# Side-chain swaps in a minibinder against a universal stress protein

The target was a universal stress protein family protein from Micromonosporaceae.

Target sequence: MRTVGISLGHRTDEEAEHWLRDVVRPLGLPGLVACTHLVREPWPHVAISLSGPDLDAGGAGPGGGVSPAERPSWLPATPAELCAAAEYAATEHDALRSGRAVLFPGVERLTGTVAVGELLAASAIDQVILLGGEPADAGALVLTRDFVRPQWRDGSLTLIVTPAGPGRVAPFEVPDPTPCCADH

Starting binder: NDPNLYVAVLPGDEEDGLLFVTFKYKDPGEELTEEEAVRYLPKFLKKLGIGPDYTYKIYPDDNRYVVEVRR

Here is the predicted structure of the unmutated complex.
């Protein structure tokens, strides 16, 4: 299964997520995994990777290989200077090595409070681990805050959580980080 | 005092004195270092009323640092 990379020069995860939400999510592509990647070259920005069965449908006939140059018709062209970043994103995702997943099977069901075991059964997330690497108990309750962004990590789609009270965990990434204006 | 610095606080386990603080720069062109995160930590905790009697563990994650603080 091939992974497609794209970069539109998004300056932040929020911009890339907005694009994914407005352009990709409405397509309803089954099995889609869409990730953001912070890249440094040619300048710091956010590239995107996409995988899924409908992305593999580019141009291969019976007995032929999949053409890596074929792109879905709905996918904007990556500007030439950003193509290396797009290729990096695709390579990392294809290797299951890195990528912060924004869209993935079952993500829409991960709302409110969900037990770890239910989260694993209902979505493409392969494991839930605590900061420090220990597995979270299957009976622990995940306080999703309706904002769940697992990552490709060592071959697995992994959600990293922190303790949030007895029998409770929460993802450490929050939807609305606060600027450090409280210093004033 | 850096308007580009974003901070998030996640309560951990209050009875164990555990909380989590994350730091990142808004601008991805500004790369936050571990040394900067360690330097920001006591200043931020002081504003929350947390004195210097704590231990911490720091974890990098992409362009941010997550700090486990135990009082």
């Amino acid at each position: 299964m091939r992974t497609v990379g794209i970069s539109l020069g998004h300056r932040t995860d929020e911009e890339a997520e907005h694009w994914l939400r407005d352009v990709v999510r409405p397509l309803g592509l089954p099995g889609l995994v869409a990730c953001t990647h912070l890249v440094r070259e040619p300048w710091p920005h956010v590239a995107i990777s996409l995988s899924g069965p409908d992305l593999d449908a580019g141009g291969a006939g019976p007995g032929g290989g999949v053409s890596p140059a074929e792109r879905p018709s709905w996918l904007p062209a990556t500007p030439a200077e950003l193509c290396a970043a797009a290729e990096y994103a695709a390579t990392e995702h294809d290797a299951l090595r890195s990528g912060r997943a924004v869209l993935f099977p079952g993500v829409e069901r991960l709302t409110g409070t969900v037990a770890v075991g239910e989260l694993l059964a209902a979505s493409a997330i392969d494991q839930v681990i605590l900061l420090g690497g220990e597995p979270a108990d299957a009976g622990a309750l995940v306080l999703t805050r309706d904002f769940v962004r697992p990552q490709w990590r060592d071959g697995s789609l992994t959600l990293i959580v922190t303790p949030a009270g007895p029998g409770r965990v929460a993802p450490f990434e929050v939807p609305d980080p606060t600027p450090c204006c409280a210093d004033h | 005092n850096d308007p580009n610095l974003y901070v998030a606080v996640l309560p951990g386990d209050e009875e164990d004195g555990l909380l989590f603080v994350t730091f990142k720069y808004k601008d991805p062109g500004e790369e936050l270092t571990e040394e900067e995160a360690v330097r920001y930590l006591p200043k931020f905790l002081k504003k929350l009323g947390i004195g210097p009697d704590y231990t911490y563990k720091i974890y990098p994650d992409d362009n941010r640092y997550v700090v486990e603080v135990r009082r």

All structures and outcomes here were computed, not measured.

## Step 1: L10F

The L10F variant, set against the starting design, was predicted to be a weaker binder. On the binder's first strand, Leu10 had rested against the target's Phe172 and Val174. Phenylalanine gave no reliable pose, perhaps because its rigid ring fitted poorly there. The start remained the incumbent, the best design so far.

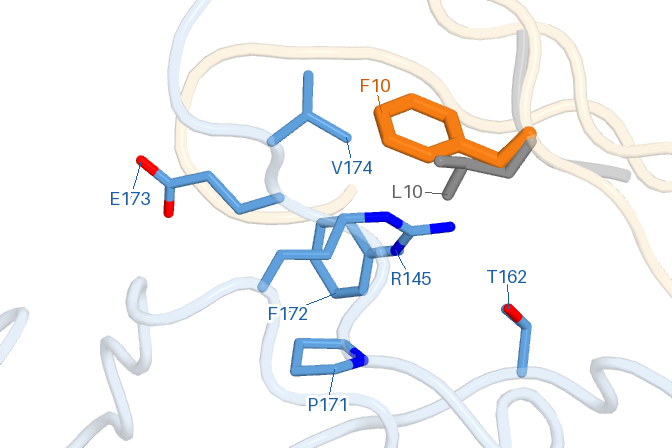
L10F laid onto the earlier pose, with the old side chain gray, the new one orange and target residues, including Phe172 and Val174, blue. Only one of the repeated predictions is pictured each time, with dashes for its possible hydrogen bonds; the description keeps to bonds found in a majority of the models.

## Step 2: F20W and R64Y

The binder with F20W and R64Y was a far weaker predicted hit than the incumbent. Its second-strand Phe20 had contacted the target's Leu131, Thr162 and Pro163, while its fourth-strand Arg64 had formed a salt bridge with target Glu173. The variant could not be placed confidently, and the larger ring, the lost charge or both may have been responsible.

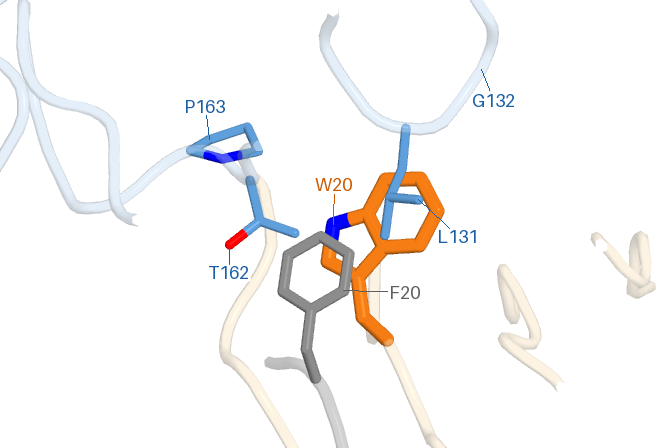
F20W beside target Leu131, Thr162 and Pro163.

## Step 3: Y6L

With Y6L, predicted affinity rose sharply over the incumbent, and the swap was kept. Tyr6, on the binder's first strand, had lain along the target's Pro177, Thr178 and Pro179. Leucine touched just the prolines. Contacts alone did not explain the gain, though a compact, nonpolar side chain may suit those rings better.

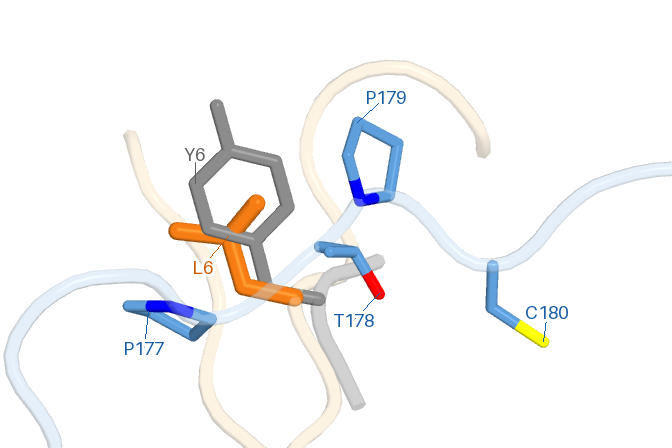
Y6L against target Pro177, Thr178 and Pro179.

## Step 4: P28V and G29L

The variant carrying P28V and G29L was predicted to bind more strongly than the incumbent, and replaced it. In this binder loop, Pro28 had touched target Arg11, Leu38 and Pro44, with a backbone hydrogen bond to Arg40. Valine instead bonded backbone to backbone with Arg11 and nestled against Leu38, His45 and Val46. Binder Leu29 leaned on target Arg11 and Pro44, where glycine had made little contact, and binder Lys24 gained a salt bridge to target Asp13.

Unlike proline, valine has a backbone NH to donate, which may have helped, but this step did not separate the swaps.

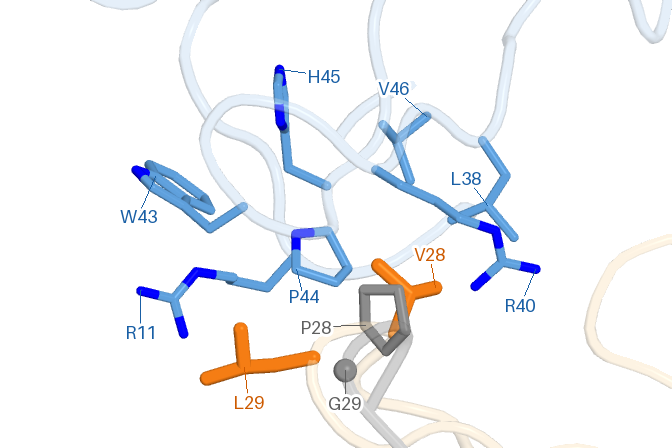
P28V and G29L among target Arg11, Leu38, Pro44, His45 and Val46.

## Step 5: P11S and E31W

The binder with P11S and E31W was a much weaker predicted hit than the incumbent. Its first-strand Pro11 had only grazed the target, while its loop residue Glu31 had paired with target Arg40. No dependable pose emerged. Losing that salt bridge or proline's rigidity could have contributed.

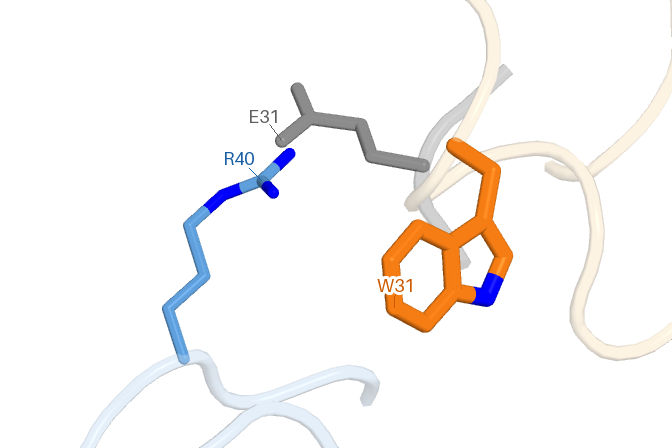
E31W laid onto the earlier pose, near target Arg40.

## Step 6: N1S

With N1S, computed affinity roughly matched the incumbent's, and the swap was not kept. The binder's terminal Asn1 had brushed target Cys180, Cys181 and Ala182. Serine settled against Cys181, and binder Gly12 gained a backbone hydrogen bond with target Gly165, without evident benefit.

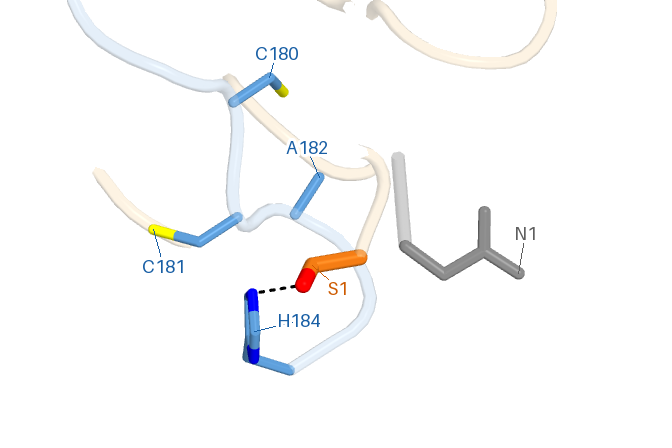
N1S near target Cys180, Cys181 and Ala182.

## Step 7: F44V

The F44V variant was a stronger predicted binder than the incumbent and was carried forward. Phe44, on the binder's helix, had pressed against target Cys180, whereas valine hardly reached Cys180 or Cys181. Elsewhere, binder Leu18 regained a contact with target Pro163 that had disappeared in step 4. The smaller residue may have let the binder sit better overall, since local contacts offered no explanation.

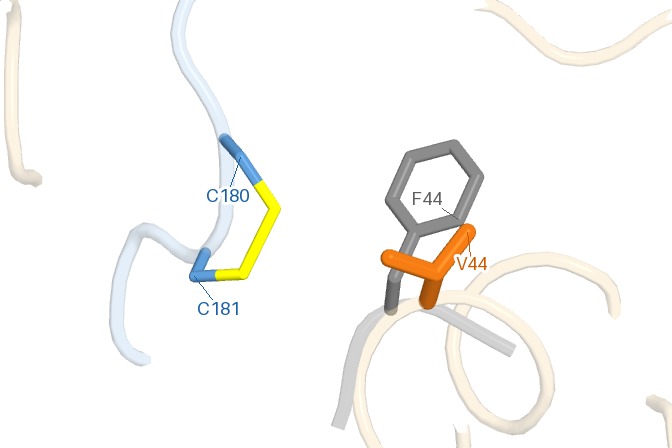
F44V beside target Cys180 and Cys181.

## Step 8: G12P

The binder with G12P was a comparable predicted hit, so the incumbent stayed. Both glycine and proline at this first-strand position only skimmed target Ala164 and Gly165. Binder Leu10 picked up target Thr162, and binder Pro11 reached target Leu143 and Arg145, but the added packing brought no clear advantage.

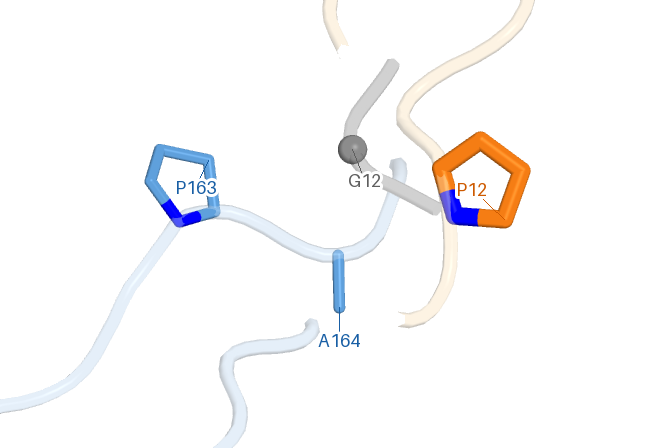
G12P near target Pro163 and Ala164.

## Step 9: N1S

With N1S, now on the design containing Val44, predicted affinity again stayed about level with the incumbent's. Binder Asn1 had hydrogen-bonded to the backbone of target Ala182. Serine kept the packing there but lost the bond, suggesting that it mattered little. Asparagine remained.

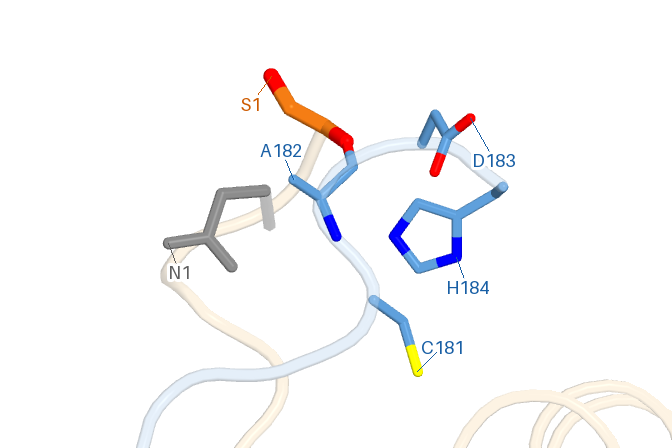
N1S near target Cys181 and Ala182, with the old binder laid onto the new pose.

## Step 10: F20S and D27E

The variant with F20S and D27E was predicted to bind more weakly than the incumbent. Binder Ser20 scarcely reached target Thr162 and gave up the ring's contacts with Leu131 and Pro163. In the binder's loop, Glu27 lost the salt bridge and packing that aspartate had made with target Arg11, despite having the same charge. Its neighbors Lys26 and Leu29 also lost contacts. Either swap could have caused the decline.

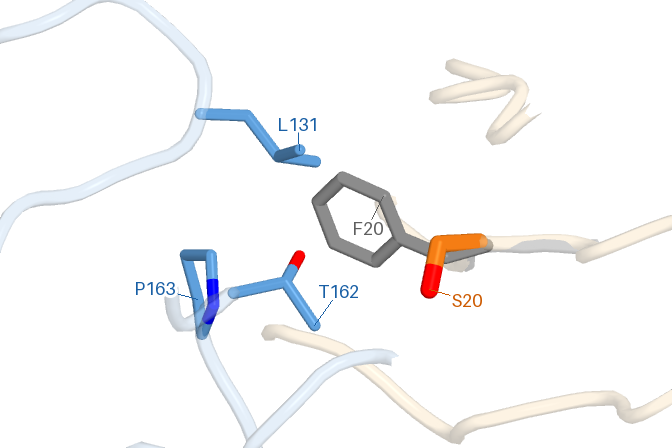
F20S facing target Leu131, Thr162 and Pro163.

## Step 11: G12A and D61F

The binder with G12A and D61F was modelled as a hit on par with the incumbent, and neither swap was kept. Its Ala12 stayed as peripheral as glycine. On its third strand, Asp61 had hydrogen-bonded to target Gln151 and touched Phe172. Phenylalanine lost the bond but added target Leu131 and Ile160, possibly an even trade of polar for nonpolar contact.

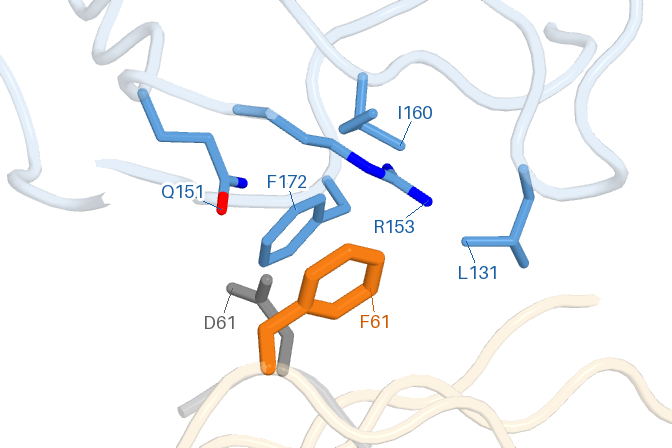
D61F among target Leu131, Gln151, Ile160 and Phe172.

## Step 12: F20Y and L29G

With F20Y and L29G, expected affinity was about unchanged, and the incumbent stood. Binder Tyr20 preserved the ring's contacts with target Leu131, Thr162 and Pro163, while binder Gly29 largely let go of target Arg11 and Pro44. Unless the swaps offset each other, this hinted that Leu29 was dispensable.

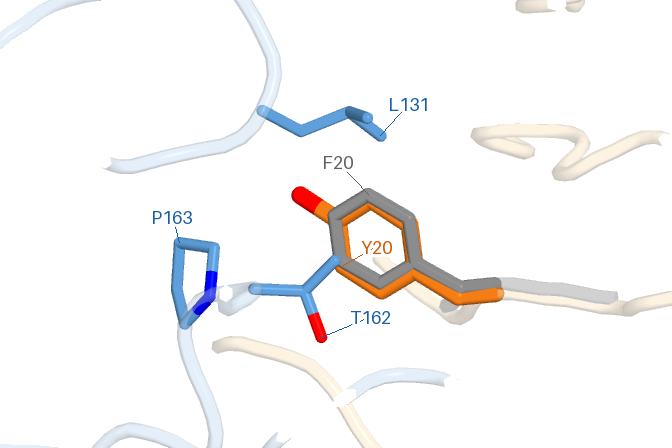
F20Y against target Leu131, Thr162 and Pro163.

## Step 13: F20L

The F20L variant, compared with the incumbent, was a weaker predicted binder. Leucine retained target Thr162 and reached Phe172, but lost Leu131 and Pro163. Being hydrophobic was apparently not enough, and a flat six-membered ring may span this patch better.

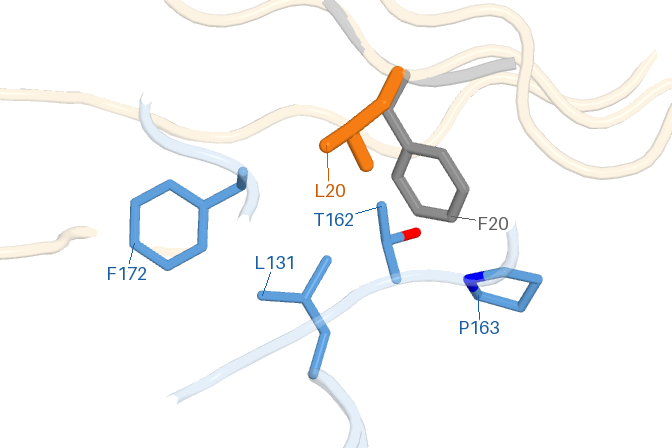
F20L with target Leu131, Thr162, Pro163 and Phe172.

## Step 14: V28I

The binder with V28I was a weaker predicted hit than the incumbent. Isoleucine kept the backbone bond to target Arg11 but no longer touched Val46. Binder Lys24 lost its salt bridge to target Asp13, and binder Lys26 came away from target Thr12. The extra carbon may have nudged the loop out of a snug fit.

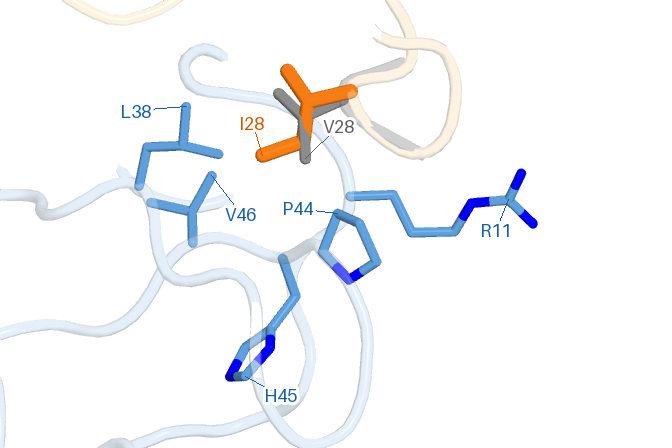
V28I among target Arg11, Leu38, Pro44, His45 and Val46.

## Step 15: L6Q

With L6Q, predicted affinity fell far below the incumbent's. Binder Leu6 had sat against target Pro177 and Pro179, and glutamine yielded no trustworthy pose. Its polar amide was probably a poor partner for those nonpolar rings.

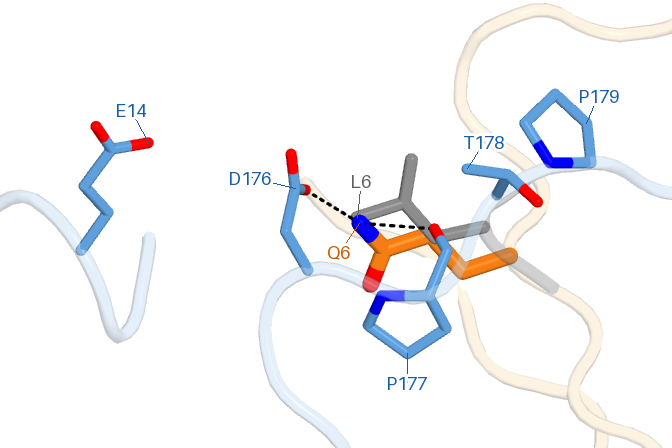
L6Q beside target Pro177, Thr178 and Pro179.

## The design with Y6L, P28V, G29L and F44V

The best design overall was the incumbent from step 7. It had a confidently modelled interface and was predicted to bind far better than the start.

Final sequence: NDPNLLVAVLPGDEEDGLLFVTFKYKDVLEELTEEEAVRYLPKVLKKLGIGPDYTYKIYPDDNRYVVEVRR

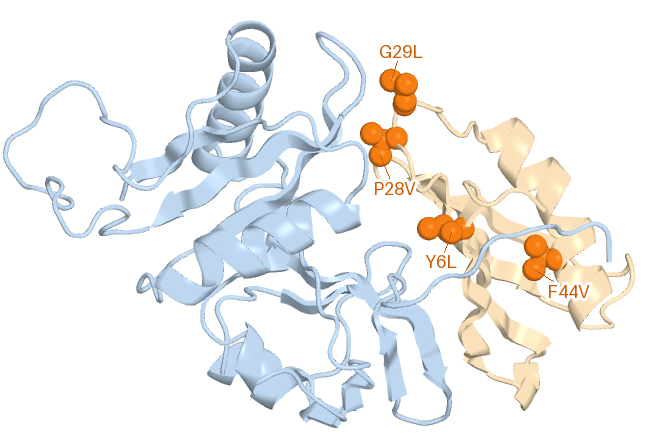
The final complex, with the target pale blue, the binder pale orange and the Y6L, P28V, G29L and F44V side chains as orange spheres.

## What this target wants from a binder

Along the target's tail, the predictions favored leucine at binder position 6 over tyrosine or glutamine, flanked by backbone bonds from binder Leu5 and Val7 to target Cys180 and Thr178. Nearby, binder position 44 did better with valine than phenylalanine.

Against target Leu131, Pro163 and Phe172, they favored nonpolar packing from binder Leu10 and Phe20, with tyrosine apparently tolerated at 20. In the binder's loop, they favored Val28, bonded to the backbone of target Arg11 and tucked against Leu38 and Val46. Binder positions 1 and 12 seemed to matter little.

The predictions argued against extra bulk at binder positions 10 and 28, a polar amide at 6 and loss of the ring at 20. They also leaned toward keeping the salt bridges from binder Asp27, Glu31 and Arg64 to target Arg11, Arg40 and Glu173, respectively, although none of those binder residues was swapped alone.